Designing a minibinder against a dinitrogenase cofactor biosynthesis protein

The target is a dinitrogenase iron-molybdenum cofactor biosynthesis domain-containing protein, possibly represented here by a single domain. The binder has 68 residues.

Target sequence: MRVAIPAEDDRGIKSNVSKHFGRSRYFVFVDIEGEDVKNVEVVEVPFEEHGPGDLPNFIKDHGAKIVLTYGIGRRAIEYFNSLGISVVTGVYGRISDVIKAFIGGKLKIDYDWKEKIEKEH

Starting binder sequence: MEILSVNFYLKGKLRLQLIILINKYGVTVIAVNFIEDEDDELSEEEKAEVRRMADEFIKKHGLKIASQ

Here is the predicted structure of the unmutated complex.
């Protein structure tokens, strides 16, 4: 199973989850088989401006089945779901920690993510 | 491992998704996504109603909930 995570920078699993899905310049794709991480790929988004389907289609084209993100809009969630891709919101912290928690079924979720994003400058 | 989403609707609109992880440890709800926008926020009554629907599903199927 391939997992997609928007990253703050190009450091791969040493990066933090980006707070802004739609503005992320980097994505980390992680291949998981059972409990094992089999591959990690860091990809720079190949476009600067995009419509509502461009990021979801980019993620689908890279074979992801689930997106782990902090913030994301409802339209993007619906677009992902139409592509057969699940989305988890409120995910935060170091990507390596997030992957470990995901594998263990112990993801930590910030259920206040929407309010926190709206209060940031 | 496997990921499932279970959708819950109010008045024909998707308002809550359960994200379920299936692995060797069992079947676990790893996230509860409320679906709303700035112009389409859920009232506290609506959140409680759709959460009750989700909780009934969790109970009916004996699903585990990730420690939060």
């Amino acid at each position: 199973m391939r997992v997609a995570i928007p990253a703050e920078d190009d450091r791969g699993i040493k990066s933090n989850v980006s707070k802004h899905f739609g503005r992320s310049r980097y994505f980390v794709f992680v291949d998981i088989e059972g409990e094992d991480v089999k591959n990690v790929e860091v990809v720079e988004v190949p476009f600067e401006e995009h419509g509502p389907g461009d990021l979801p289609n980019f993620i689908k084209d890279h074979g992801a089945k689930i997106v782990l993100t902090y913030g994301i809009g409802r339209r993007a969630i619906e677009y992902f779901n139409s592509l057969g891709i699940s989305v988890v919101t409120g995910v935060y912290g170091r990507i390596s920690d997030v992957i470990k928690a995901f594998i263990g079924g112990k993801l930590k979720i910030d259920y206040d993510w929407k309010e926190k994003i709206e209060k940031e400058h | 491992m496997e990921i499932l989403s279970v959708n819950f609707y109010l008045k024909g609109k998707l308002r809550l998704q359960l994200i379920i992880l299936i692995n060797k440890y069992g079947v676990t709800v790893i996230a509860v996504n409320f679906i709303e926008d700035e112009d389409d926020e859920l009232s506290e009554e609506e959140k409680a109603e759709v959460r009750r629907m989700a909780d009934e599903f969790i109970k009916k199927h004996g699903l585990k909930i990730a420690s939060q």

The target's site includes strand residues Met1, Ile66 and Ser86 to Val88, helical residues Arg74, Asn81, Phe102 to Gly104 and Lys114, and loop residues Glu35, Thr89, Gly105, Ile109 and Tyr111. The binder meets it with three strands and nearby loops.

All structures and binding outcomes here are computed from models of the complex, not measured. Each design adds substitutions to the working design, the best so far, and is compared with it.

1. Problem: What does I3W/I30V/N33A do to the binder's predicted affinity? Solution: It lowers it. In the starting design, binder Ile3 rests against target Met1, Ile66 and Phe102, binder Ile30 against target Phe102 and Gly105, and binder Asn33 hydrogen-bonds to target Thr89 and the Val87 backbone. The variant cannot be placed reliably. Tryptophan may crowd the hydrophobic patch, valine may fall short of it, and alanine has no side-chain hydrogen bonds to offer.

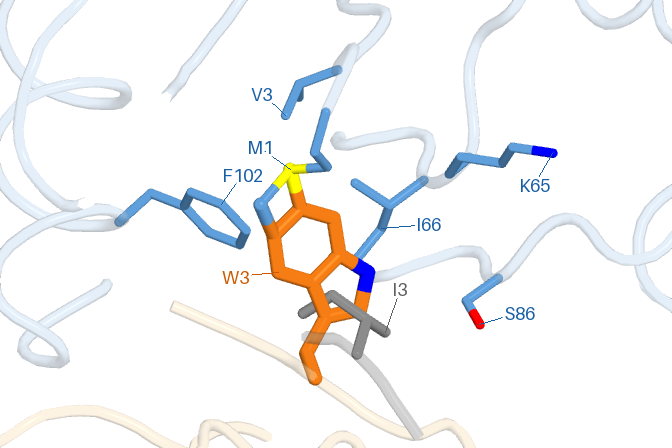
I3W near target Met1, Ile66 and Phe102, with the old side chain gray, the new one orange and target residues blue. Here and below, any dashes link polar atoms that lie close in one sampled model; the description keeps to bonds found in a majority of the models.

2. Problem: What is the likely effect of I19Q/T28I/Q68K? Solution: Likely a large loss in binding. Binder Ile19, on the second strand, lies against target Val88, while binder Thr28 and Gln68 only graze the target. The new complex is too uncertain to read, but a polar amide in place of a hydrophobic contact is a plausible cause.

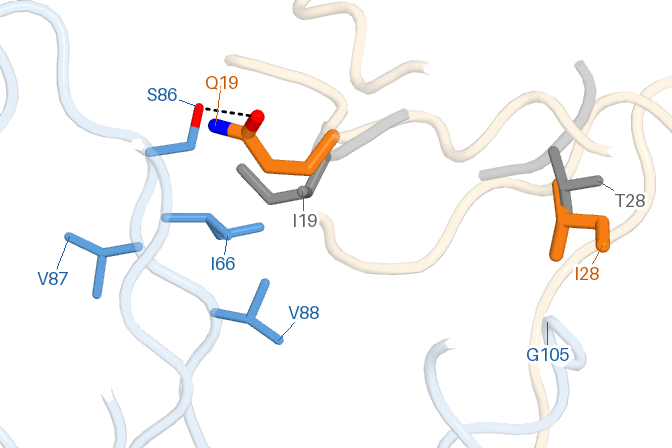
I19Q and T28I with target Ile66, Val88 and Gly105.

3. Problem: Is K24F/A66I predicted to harm or help the complex? Solution: To harm it. Binder Lys24, in a loop, forms a salt bridge with target Glu35 that phenylalanine cannot make. Binder Ala66 skims target Gly105, where isoleucine adds bulk. No dependable binding arrangement emerges, and either substitution could be responsible.

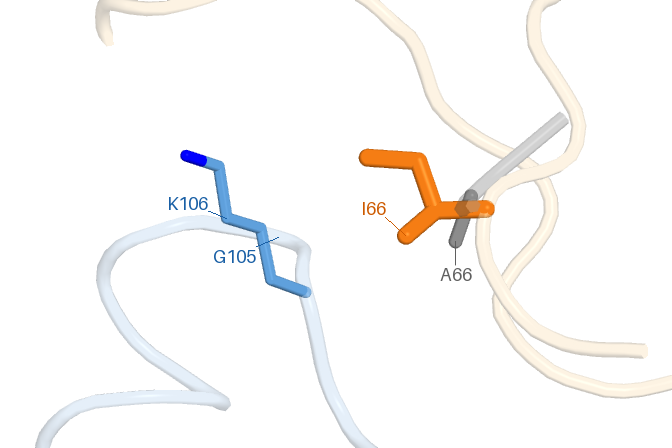
A66I beside target Gly105 and Lys106.

4. Problem: Is the I3R/L21I/Q68A variant expected to bind less or more avidly than the working design? Solution: Much less avidly. Binder Leu21 and Gln68 have only glancing contacts, whereas binder Ile3 sits among target Met1, Ile66 and Phe102. Putting a charge there is probably costly, though the model settles on no clear complex and the other substitutions may contribute.

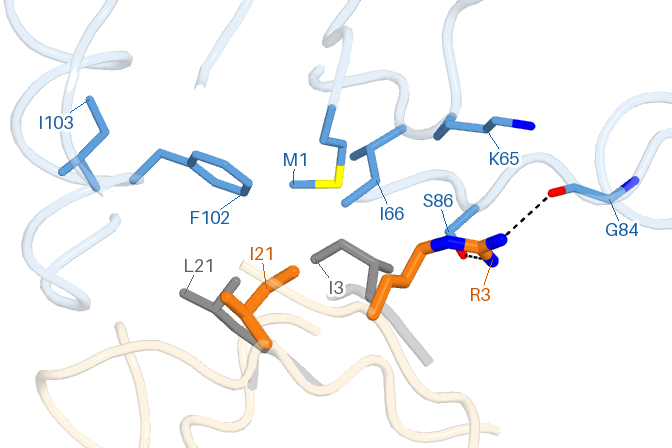
I3R and L21I with target Met1, Ile66, Phe102 and Ile103.

5. Problem: True or false: with L14Y/Q17T/A31Q, the binder is predicted to bind less well than the working design. Solution: True. Binder Gln17 hydrogen-bonds to target Asn81, which binder Leu14 brushes, and binder Ala31 nestles against target Val88. The variant's placement is uncertain. Threonine may be too short to reach the asparagine, and glutamine may suit the valine's nonpolar surface poorly.

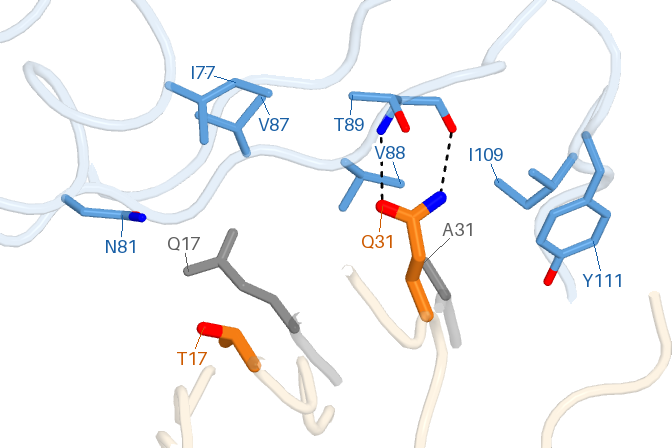
A31Q and Q17T with target Asn81, Val88 and Ile109.

6. Problem: Compared with the working design, does N23D/Q68R improve modelled binding? Solution: No, binding declines. Binder Asn23 hydrogen-bonds to the backbone of target Ile103, but Asp23 keeps no lasting contact, perhaps because aspartate cannot donate a hydrogen bond to a carbonyl. Binder Arg68 remains peripheral. Binder Met1 and Ile3 also slip off target Phe102.

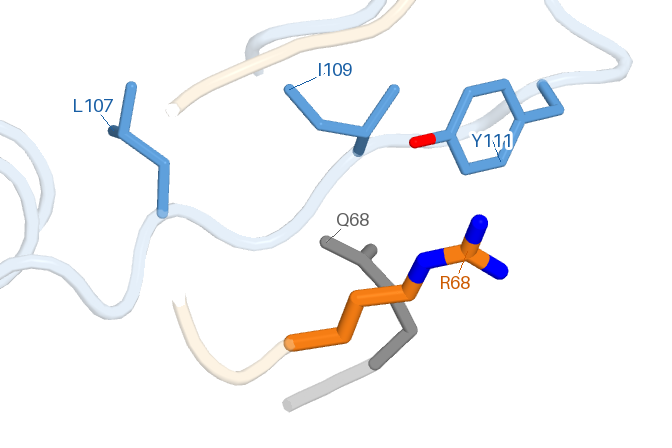
Q68R near target Leu107, Ile109 and Tyr111.

7. Problem: What does L14K/D37E/A66G do to predicted affinity? Solution: Nothing meaningful; it holds steady. Binder Asp37, in a loop, forms a salt bridge and a hydrogen bond with target Arg74, which Glu37 merely grazes. Binder positions 14 and 66 contribute little before or after, and hydrogen bonds to target Asn81 and Thr89 disappear. The contacts do not explain why these losses are tolerated. The starting design remains the working design.

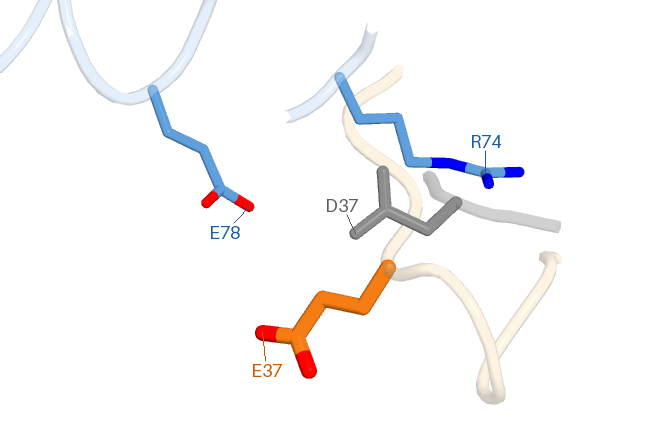
D37E with target Arg74 and Glu78, the old binder overlaid on the new pose.

8. Problem: What is the likely effect of S5Y/N33S? Solution: Likely a large loss in binding. Binder Ser5, on the first strand, hydrogen-bonds to target Ser86, and binder Asn33, on the third, to target Val87 and Thr89. The variant finds no trustworthy fit. Tyrosine may be too large for the first contact, and serine too short for the second.

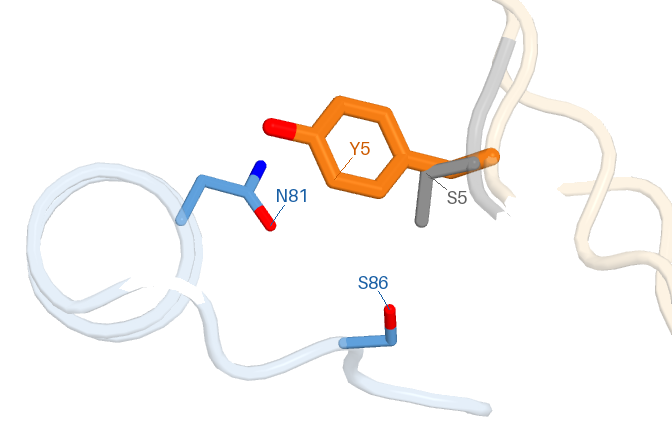
S5Y near target Asn81 and Ser86.

9. Problem: Is S5T/Y25D predicted to harm or help the complex? Solution: To help it. Binder Thr5 keeps a hydroxyl and the hydrogen bond to target Ser86, and binder Ala31 gains contact with target Ile109. Yet binder Asp25 replaces tyrosine's hydrogen bond and packing with target Glu35 by a nearby like charge, so the contacts do not readily explain the gain. Both substitutions are carried into the new working design.

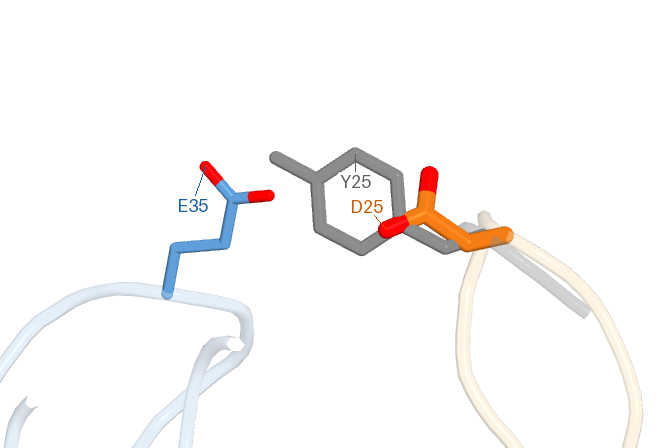
Y25D beside target Glu35.

10. Problem: Is the M1L/N23R variant expected to bind less or more avidly than the working design? Solution: Less avidly. Binder Leu1 keeps methionine's contacts with target Met1 and Ile32 but trades Phe102 for Ile103. Binder Asn23, by now only brushing target Ile103, becomes an arginine that leans on target Gly104 without a salt bridge or hydrogen bond. Its charge may be poorly satisfied. Binder Leu21 gains contact with target Phe102, apparently too little to compensate.

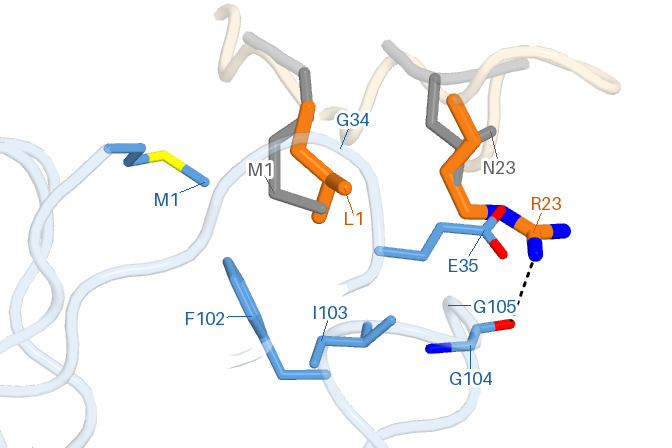
M1L and N23R with target Met1, Glu35, Phe102, Ile103 and Gly104.

11. Problem: True or false: with I3V/E36K, the binder is predicted to bind less well than the working design. Solution: False; it binds about as well. Binder Val3 still meets target Met1 and Ile66 but exchanges Phe102 for Ser86. Binder Lys36 stays against target Lys114, as glutamate did, adding a backbone hydrogen bond there and a salt bridge to target Glu115. These gains may offset the lost hydrophobic contact. Neither substitution is kept.

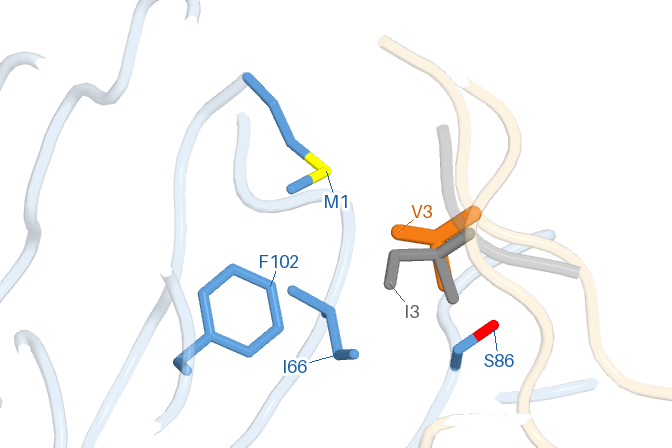
I3V among target Met1, Ile66, Ser86 and Phe102.

12. Problem: Compared with the working design, does A31L/A66E improve modelled binding? Solution: No, binding declines sharply. Binder Ala31 fits against target Val88 and Ile109, while binder Ala66 lightly touches target Gly105 and Lys106. The complex becomes indeterminate. Leucine suits the chemistry of those hydrophobic neighbours, so size may be the problem, although the new glutamate cannot be ruled out.

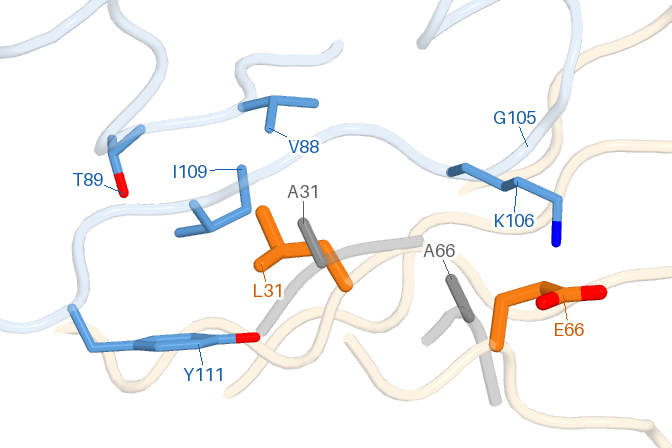
A31L and A66E with target Val88, Gly105, Lys106 and Ile109.

13. Problem: What does A31W/N33P/E36D do to predicted affinity? Solution: It lowers it. Binder Trp31 leaves target Val88 and Ile109, and its backbone hydrogen-bonds to target Tyr111. Binder Pro33 lies against target Ile109, Tyr111 and Trp113, giving up asparagine's hydrogen bonds to target Val87 and Thr89. Binder Asp36 gains a salt bridge with target Lys114, but binder Ile3 loses target Phe102. The third strand seems to have shifted to a poorer position.

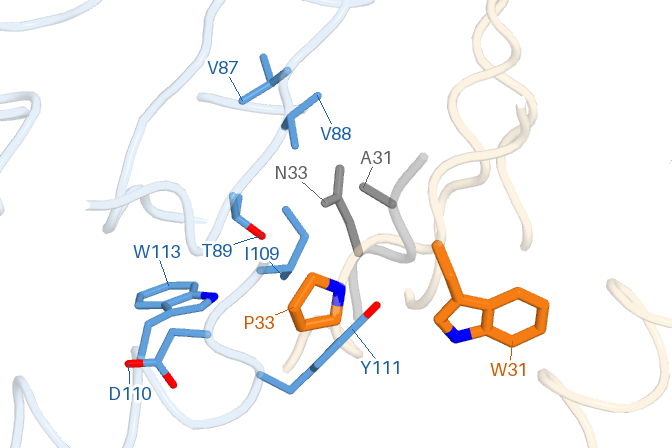
N33P and A31W with target Val88, Thr89, Ile109, Tyr111 and Trp113.

14. Problem: What is the likely effect of T28Q/I30V/Q68E? Solution: Likely a large loss in binding. Binder Thr28 is marginal, but binder Ile30 covers target Phe102 and Gly105, and binder Gln68 now contacts target Lys108 and hydrogen-bonds to the Ile109 backbone. The variant has no well-defined placement. I30V also appears in design 1, hinting that isoleucine's extra carbon matters, though neither design isolates it.

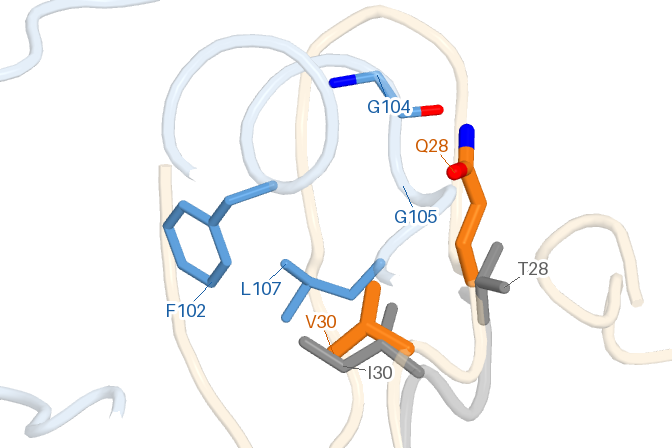
I30V and T28Q with target Phe102, Gly104 and Gly105.

15. Problem: Is M1L/N23R/N33Q predicted to harm or help the complex? Solution: To help it greatly. Binder Gln33 preserves asparagine's hydrogen bonds to target Val87 and Thr89. Binder Arg23, unlike Asn23, forms a salt bridge with target Glu35 and hydrogen-bonds to the Ile103 and Gly104 backbone. Binder Leu1 retains target Met1 and Phe102, binder Leu21 gains Phe102, and the binder's Val32 backbone bonds to target Tyr111. Only N33Q separates this from design 10, so it makes the difference in this background, perhaps because its longer side chain lets the binder settle differently. All three substitutions enter the working design.

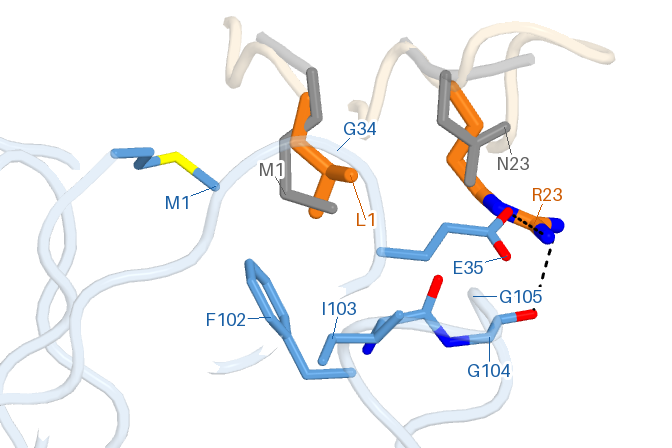
M1L and N23R with target Met1, Glu35, Phe102, Ile103 and Gly104.

16. Problem: Is the L21I/E36K variant expected to bind less or more avidly than the working design? Solution: Much less avidly. Binder Leu21 presses against target Phe102, which the differently branched Ile21 scarcely reaches. Binder Glu36 now has a salt bridge with target Lys114; Lys36 loses it, instead contacting target Trp113 and Lys114 and hydrogen-bonding to the Tyr111 backbone. E36K is tolerated in design 11, so the cause may be L21I or the changed surroundings.

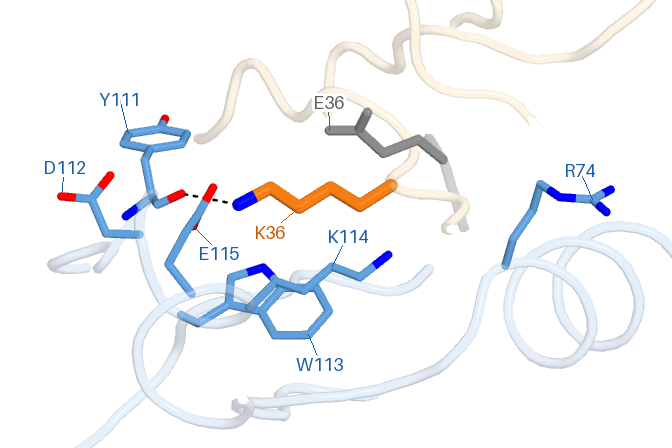
E36K near target Tyr111, Trp113, Lys114 and Glu115.

17. Problem: True or false: with L1Y/I19V/D40S, the binder is predicted to bind less well than the working design. Solution: True, and by a wide margin. Binder Tyr1 keeps target Met1 but swaps Phe102 for Gly34, and binder Leu21 also loses Phe102. Binder Val19 still meets target Val88, while binder Ser40 forfeits aspartate's salt bridge with target Arg74. Both the hydrophobic and the electrostatic losses may contribute.

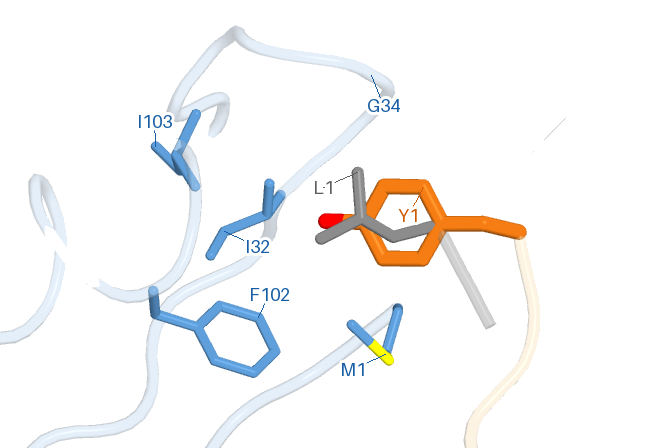
L1Y with target Met1, Gly34 and Phe102.

The best overall is design 15, which carries M1L/S5T/N23R/Y25D/N33Q. Its interface is modelled with confidence, and it is predicted to bind far better than the starting design.

Final binder sequence: LEILTVNFYLKGKLRLQLIILIRKDGVTVIAVQFIEDEDDELSEEEKAEVRRMADEFIKKHGLKIASQ

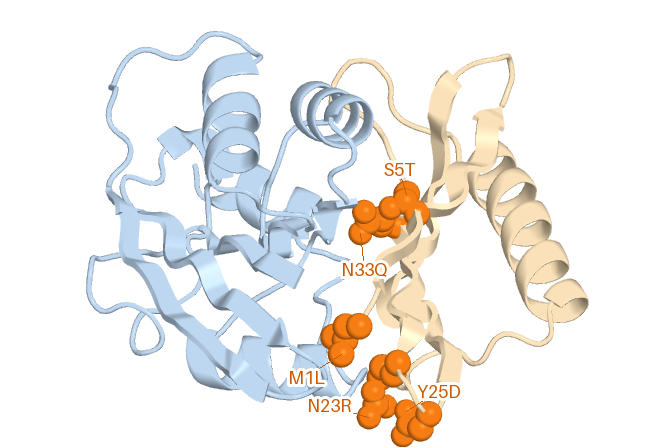
The final complex, with the target pale blue, the binder pale orange and the side chains that differ from the start as orange spheres.

What does this target want from a binder? Since substitutions come in groups, most single-position preferences are inferences. The predictions favor medium-sized aliphatic side chains at binder positions 1, 3, 21 and 30 around target Phe102, another at 19 against target Val88, and a small residue at 31. They favor a small hydroxyl at binder position 5 for target Ser86 and glutamine at 17 for target Asn81. Above all, they favor binder Gln33, bonding to target Val87 and Thr89, together with binder Arg23, reaching target Glu35 and the Ile103 and Gly104 backbone. Acidic binder residues at 36, 37 and 40 complement target Lys114 and Arg74, although the salt bridge from 37 appears dispensable.

The predictions argue against aromatic bulk at binder positions 1, 3 and 5, a charge at 3, a polar side chain at 19, enlarging 31, shortening 30, and removing the amide at 33. They also favor judging substitutions in combination, since M1L/N23R lowers modelled binding without N33Q and belongs to the best design with it.